Client: The target is a cyclic nucleotide-binding domain-containing protein from an Acidobacteriota bacterium: MQHTITSERLEDRCFRDILLNLVPGLPPAAASSLSCAPELRNYGIGDLIIREGEPSEGIFLLISGIAQTSISKNGLQTKQVSLHQISAPAVLGLAGTMLAQPSTVTISALKAAETAFISRAQFLQVLAQFPQAGLAFSQLIATELAHTYSHLSQLRGSPRMGSASAPAR

The starting minibinder is: SDEEKAEILHIADQILALLKASGMKEEAEKFKKKVKKLLKEGNVEEILKLFEDVFKKYQKKAQ

Predicted structure:
């Protein structure tokens, strides 16, 4: 990659800086590679960003707005149960993209959202080129896991700990 | 409830991603099969115990 002679676009530098802030330990070169001319995708209120059951084609960097995760109630597509609100900045679709698994949730824009889309092919290419990027994204997943556990504990109405290791008696 | 099932599936994907990223391929395959069986049986408590056990293995490996 050309460095200082090839001017980095202002939008690409903004996305790179957001990624570096969101993903501690992400190598700067990996962040630059992920943020090089990403596909901009903008969503109005209620628009679907990711549909439950669809192939995970890449990750979304949520730059502005609020996303809402939901799932089908009893398998009925017309009924949705809300799970989480995700405020920008955030990474969407990470686990499914890493796994090549269909999304387990629908993600829609709760407020108008600006995103940068990074294809699965590009994402995996960067992880192959920069193994430390894989570790950094894994650490982000571990952080998100703690939040998911906390929410599950709330849903079950239990005084359980937010971690997987400490049942309350 | 549907919310509980969704969060369980989400946690399963998160753990599976961690195992694969850490090179724990055999554990990842075992985990995936166990979760699939337990989900069909509807035994939420055993799924949660499995999650705790597998995450501890991940943490020791990541040490």
């Amino acid at each position: 990659m050309q460095h200082t002679i090839t001017s980095e676009r202002l939008e690409d530098r903004c996305f790179r800086d957001i990624l570096l802030n969101l993903v501690p330990g992400l190598p700067p070169a990996a962040a630059s590679s992920l943020s090089c001319a990403p596909e901009l995708r903008n969503y109005g209120i209620g628009d679907l960003i990711i549909r439950e059951g669809e192939p995970s084609e890449g990750i979304f960097l949520l730059i502005s707005g609020i996303a809402q995760t939901s799932i089908s109630k009893n398998g009925l597509q017309t009924k949705q149960v809300s799970l989480h609100q995700i405020s920008a900045p955030a990474v969407l679709g990470l686990a499914g993209t890493m796994l090549a698994q269909p999304s387990t949730v629908t993600i829609s824009a709760l407020k108008a959202a600006e995103t940068a889309f990074i294809s699965r092919a590009q994402f995996l290419q960067v992880l192959a080129q920069f193994p430390q990027a894989g570790l950094a994204f894994s650490q982000l997943i571990a952080t998100e896991l703690a939040h998911t556990y906390s929410h599950l504990s709330q849903l079950r109405g239990s005084p359980r700990m937010g971690s997987a290791s400490a049942p309350a008696r | 409830s549907d919310e509980e099932k969704a969060e369980i599936l989400h946690i399963a994907d998160q753990i599976l991603a961690l195992l694969k990223a850490s090179g724990m391929k055999e554990e990842a395959e075992k985990f995936k099969k166990k979760v699939k069986k337990l989900l069909k049986e509807g035994n939420v408590e055993e799924i949660l115990k499995l999650f705790e056990d597998v995450f501890k293995k991940y943490q020791k490996k990541a040490q």

What is the site like?

Consultant: It is largely nonpolar. The binder's first helix lies along target Ile141, Leu145, Thr148 and Leu152, also touching Ile71 and Leu99, while its third reaches Tyr149 and Arg156. Residues numbered above 63 are the target's; all mutations are the binder's. Every structure and every gain, loss or tie is a computational estimate, not a measurement.

Client: With alanine 6 to leucine, histidine 10 to asparagine and leucine 48 to isoleucine, does the binder hold on differently?

Consultant: Yes, it is predicted to hold better, making this the current lead. Leu6 adds Val81 to its contacts, Asn10 stays against Thr148, and Ile48 reaches beyond Arg156 to Tyr149 and Leu152. Broader nonpolar packing may help, though credit is shared.

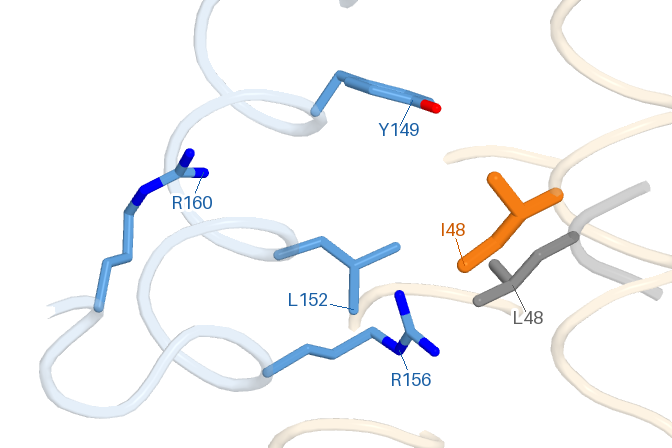
Leucine 48 to isoleucine near Tyr149, Leu152 and Arg156, with the old side chain gray, the new orange and target residues blue. These views use one predicted model apiece and draw its polar contacts as dashes; some don't hold up in repeat predictions, and the text doesn't count them.

Client: Any binding benefit from aspartate 13 to phenylalanine plus serine 22 to alanine?

Consultant: Yes, a predicted benefit, and both carry forward. Asp13 touches Leu99 and hydrogen-bonds to Thr104; Phe13 instead spreads across Ala95, Gly96, Leu99, Gln101 and Thr104. A ring plausibly suits this patch better than a charge. Residue 22 only grazes the target either way.

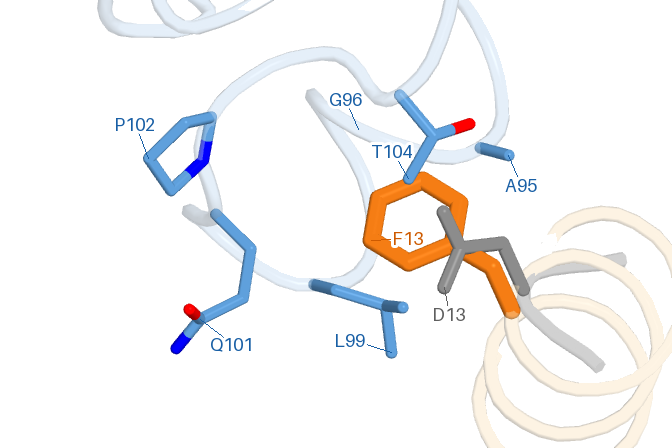
Aspartate 13 to phenylalanine beside Ala95, Leu99 and Thr104.

Client: Do isoleucine 11 to tyrosine and glutamate 45 to aspartate strengthen binding over the current lead?

Consultant: No, predicted binding weakens sharply. Asp45 gains a salt bridge with Arg156, but Tyr11 loses isoleucine's contact with Leu152, and Ile48 leaves Tyr149. The ring may be too bulky here.

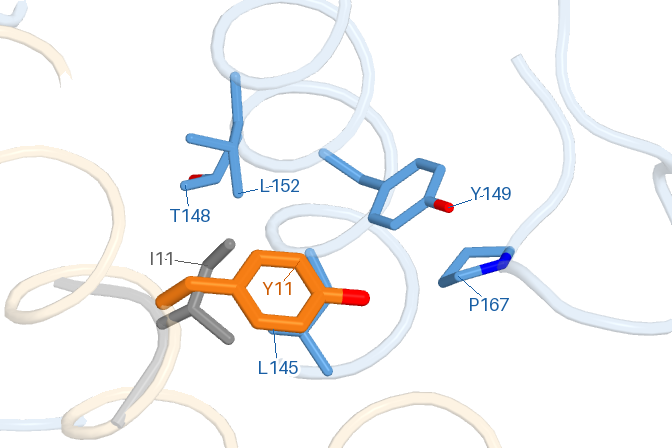
Isoleucine 11 to tyrosine among Leu145, Thr148, Tyr149 and Leu152.

Client: Does the hold change with leucine 6 to arginine, alanine 17 to isoleucine and leucine 18 to arginine?

Consultant: Yes, the predicted loss is large, and no reliable bound arrangement emerges. In the current lead, Leu6 touches Ile71, Ala17 meets Ala95 and Leu99, and Leu18 covers Ser138, Ile141 and Ala142. Added charge or crowding could spoil these mostly nonpolar contacts.

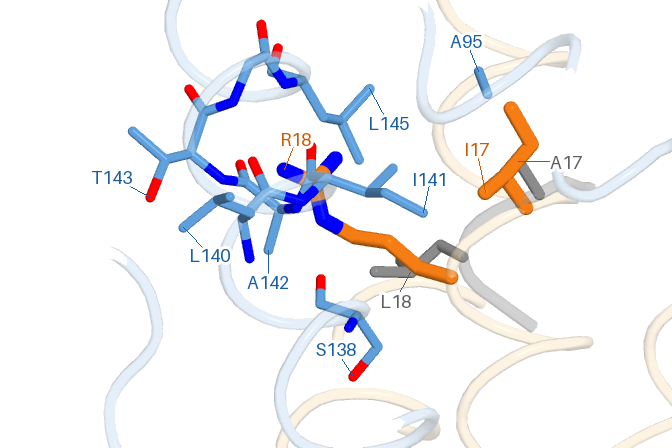
Leucine 18 to arginine and alanine 17 to isoleucine, overlaid on the earlier pose near Ala95 and Ile141.

Client: Is anything gained from asparagine 10 to histidine with leucine 16 to serine?

Consultant: Nothing; the pair is a major predicted liability. His10 keeps the hydrogen bond to Thr104 and adds Val105 and Thr148. Ser16 still touches Leu99, but offers less nonpolar surface and favors helices less, which might explain the drop.

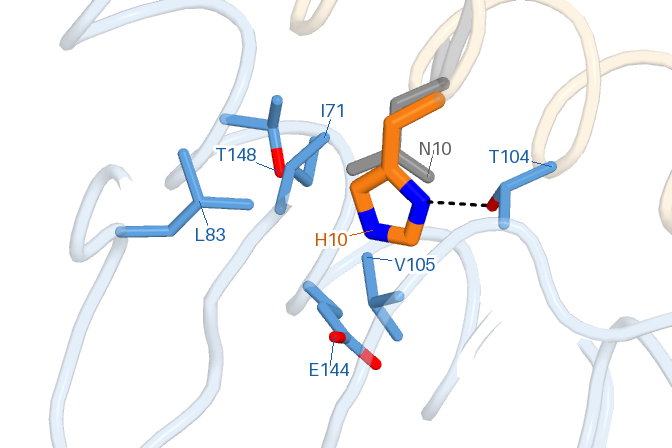
Asparagine 10 to histidine near Thr104, Val105 and Thr148.

Client: Does glutamate 7 to valine with asparagine 10 to histidine give stronger binding?

Consultant: Yes, predicted binding is stronger, and this becomes the current lead. Val7 stays against His151 and Leu152, while the hydrogen bond to His151 passes from Glu7 to binder Glu3. His10 retains Thr104 and adds Ile71, Val105 and Thr148. Its presence here casts suspicion on Ser16 in the previous variant.

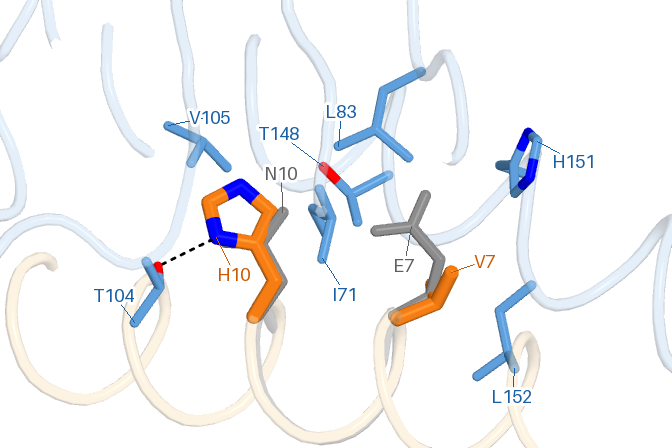
Glutamate 7 to valine and asparagine 10 to histidine near Ile71, Thr104 and His151.

Client: If we swap histidine 10 to phenylalanine and leucine 18 to glutamate, is the hold different?

Consultant: Yes, far weaker in the prediction, with no dependable placement. Phenylalanine cannot make histidine's hydrogen bond to Thr104, and glutamate puts charge where leucine meets Ile141 and Ala142, a likely cost.

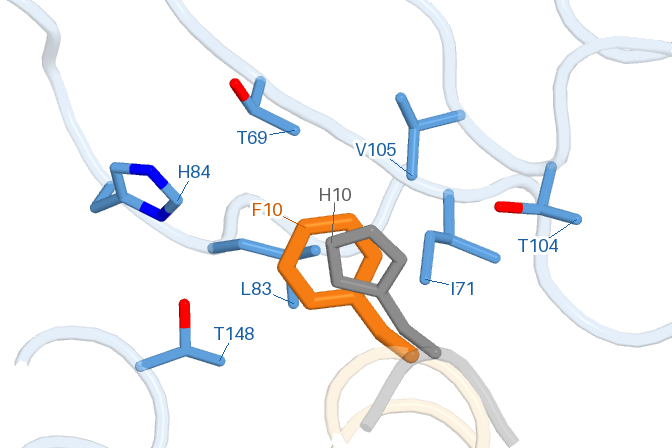
Histidine 10 to phenylalanine near Ile71, Thr104 and Val105.

Client: Any benefit from phenylalanine 13 to serine, glutamate 45 to glutamine and tyrosine 58 to serine?

Consultant: None; predicted binding falls steeply. Ser13 only brushes the patch phenylalanine covers, Gln45 loses the Arg156 salt bridge, and Ser58 gives up Ser138 and Ala142. Any of these losses could matter.

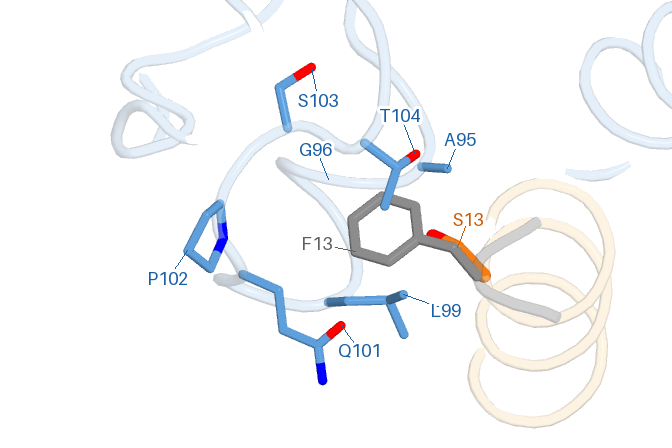
Phenylalanine 13 to serine beside Ala95, Leu99 and Thr104.

Client: Do histidine 10 to tyrosine and lysine 20 to tryptophan outdo the current lead?

Consultant: No, predicted binding roughly matches it, so the lead stays. Tyr10 trades the Thr104 hydrogen bond for contact with Leu83. Trp20 still lies against Met98 and Leu99, without lysine's bond to the Met98 backbone. Neither bond appears essential.

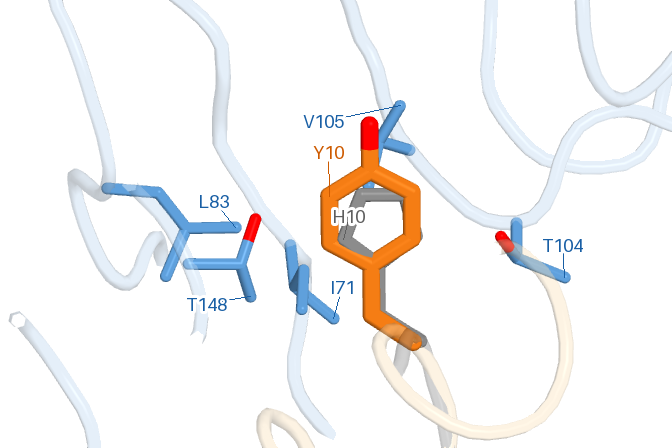
Histidine 10 to tyrosine near Ile71, Leu83 and Thr104.

Client: Does the grip change with histidine 10 to glutamine and glutamine 14 to phenylalanine?

Consultant: Yes, it is predicted to loosen greatly. Gln10 keeps Thr104 but loses Ile71. Phe14 adds Ala95, Ile141 and Glu144 but cannot hydrogen-bond to Thr148, and binder Lys20 leaves Met98. The ring may nudge the helix out of place.

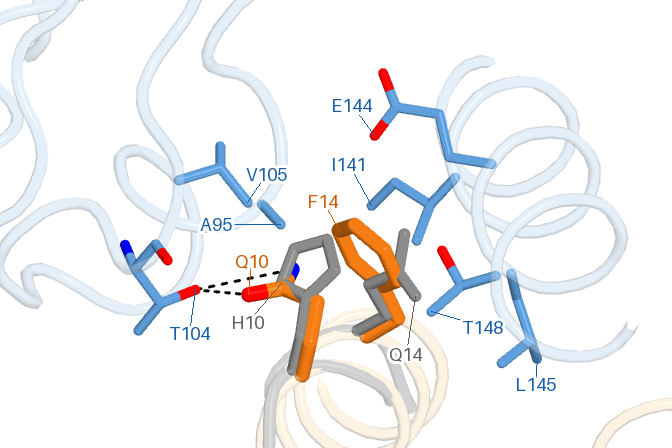
Glutamine 14 to phenylalanine and histidine 10 to glutamine near Thr104, Ile141 and Thr148.

Client: Is there an advantage in histidine 10 to phenylalanine with glutamine 14 to asparagine?

Consultant: No, predicted binding is weaker. Phe10 gains Leu83 and Glu144 but loses Thr104; the shorter Asn14 keeps Leu145 but loses the Thr148 bond. This variant does settle on the target, suggesting Glu18 caused the earlier collapse with Phe10.

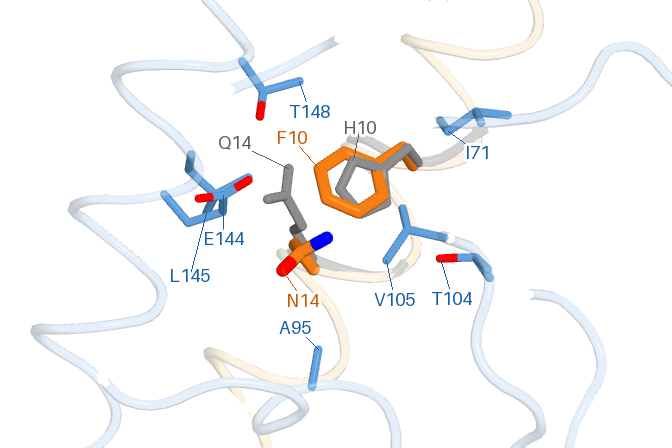
Histidine 10 to phenylalanine and glutamine 14 to asparagine near Thr104, Leu145 and Thr148.

Client: Does isoleucine 11 to threonine with glutamate 45 to aspartate improve binding?

Consultant: No, it is predicted to tie the current lead. Thr11 only skims Leu145, Thr148 and Leu152, while Asp45 preserves the Arg156 salt bridge. Tolerance of Asp45 here points to Tyr11 as the earlier problem.

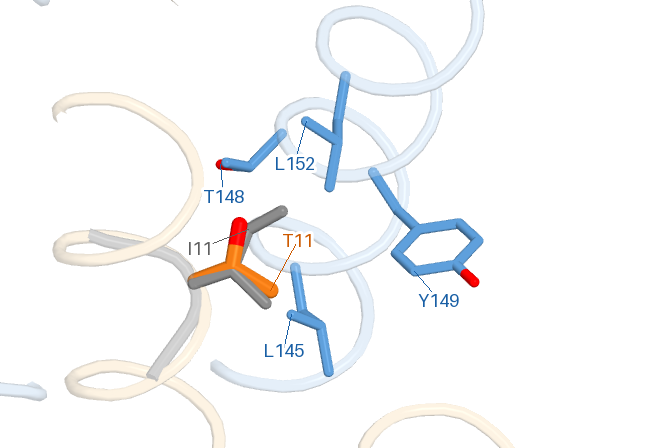
Isoleucine 11 to threonine near Leu145, Thr148 and Leu152.

Client: Would glutamine 14 to tryptophan and glutamate 52 to tyrosine alter the hold?

Consultant: Yes, the modelled hold is much poorer. Trp14 reaches Ala95, Ile141 and Glu144, but both it and binder His10 lose Thr148. Tyr52 forfeits glutamate's hydrogen bond to Tyr149. Crowding at 14 is again plausible, though not isolated.

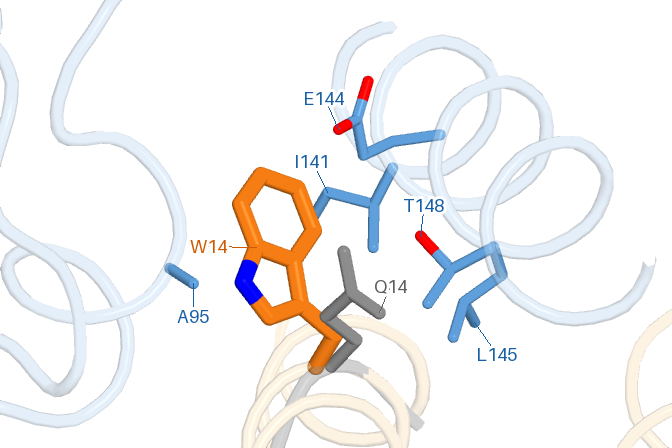
Glutamine 14 to tryptophan near Ala95, Ile141 and Thr148.

Client: Any benefit from leucine 16 to tyrosine and glutamate 52 to alanine?

Consultant: No predicted benefit or harm. Tyr16 takes over the contact with Leu99, so a large residue seems acceptable there. Ala52 drops the Tyr149 hydrogen bond, which appears dispensable.

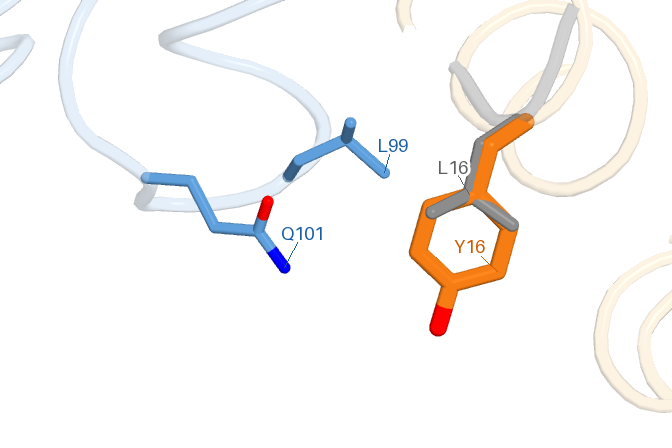
Leucine 16 to tyrosine beside Leu99 and Gln101.

Client: Do glutamine 14 to leucine and isoleucine 15 to histidine tighten binding?

Consultant: No, predicted binding is about level. Leu14 exchanges the Thr148 bond for contacts with Ile141 and Glu144. His15 keeps Leu145 and replaces binder Glu52 as Tyr149's hydrogen-bond partner. These gains may offset the losses.

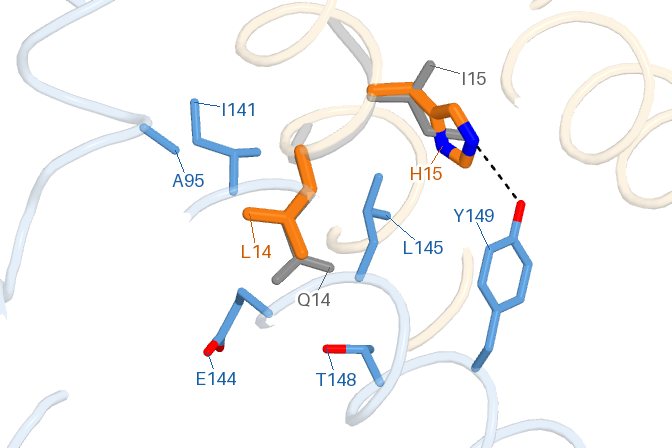
Glutamine 14 to leucine and isoleucine 15 to histidine near Ile141, Leu145 and Tyr149.

Client: Is the hold any different with alanine 17 to lysine and glutamate 52 to tyrosine?

Consultant: Yes, it is predicted to be far worse, with no credible bound structure. Lysine probably fits poorly where alanine nestles against Ala95 and Leu99. However, Tyr52 now appears in two steep declines and may share the blame.

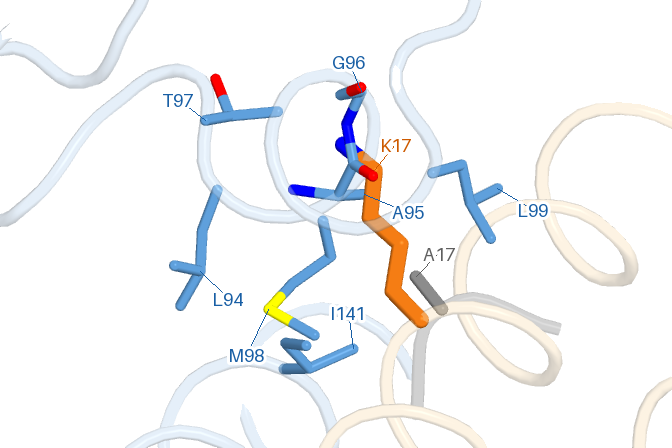
Alanine 17 to lysine, overlaid on the earlier pose near Ala95 and Leu99.

Client: Do glutamate 3 to asparagine and alanine 62 to valine help binding?

Consultant: They are predicted to be neutral. Asn3 keeps Val81 but loses Leu155 and the His151 hydrogen bond, while Val62 makes fuller contact with Leu135. The changes may cancel, or these edge positions may matter little.

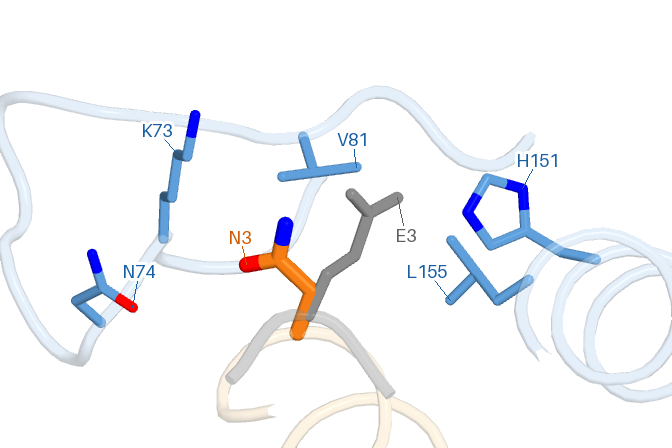
Glutamate 3 to asparagine near Val81, His151 and Leu155.

Client: Which design comes out best overall?

Consultant: The current lead, predicted to bind far better than the start. It carries Leu6, Val7, Phe13, Ala22 and Ile48, with the original His10 restored: SDEEKLVILHIAFQILALLKAAGMKEEAEKFKKKVKKLLKEGNVEEIIKLFEDVFKKYQKKAQ

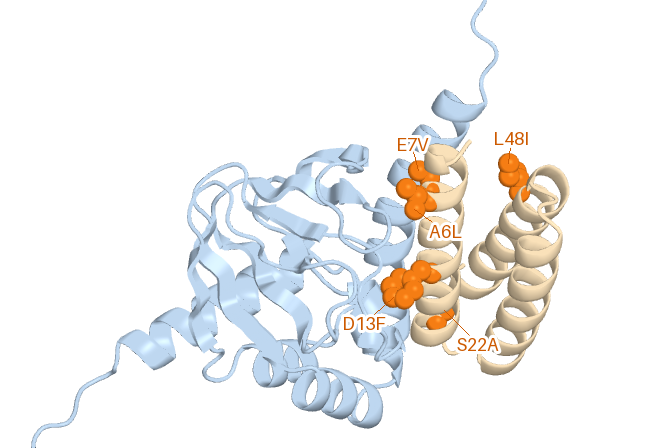
The final complex, with the target pale blue, the binder pale orange and side chains differing from the start as orange spheres.

Client: What does this target want from a binder?

Consultant: The predictions favor a mostly nonpolar first-helix face: Leu6 by Ile71, Val7 by Leu152, Phe13 and a large residue at 16 by Leu99, and Leu18 by Ile141. They favor histidine or tyrosine at 10, isoleucine or threonine at 11, glutamine or leucine at 14, and a small residue at 17. The third helix contributes Ile48 against Leu152, an acid at 45 for Arg156, and Phe55 and Tyr58 against Ala142.

Since mutations come in groups, the warnings are inferences: avoid aromatic rings at 11, 14 and 52, bulk at 17, charge at 18, and serine at 13 or 16. The predictions favor a snug fit over extra bulk or any single hydrogen bond.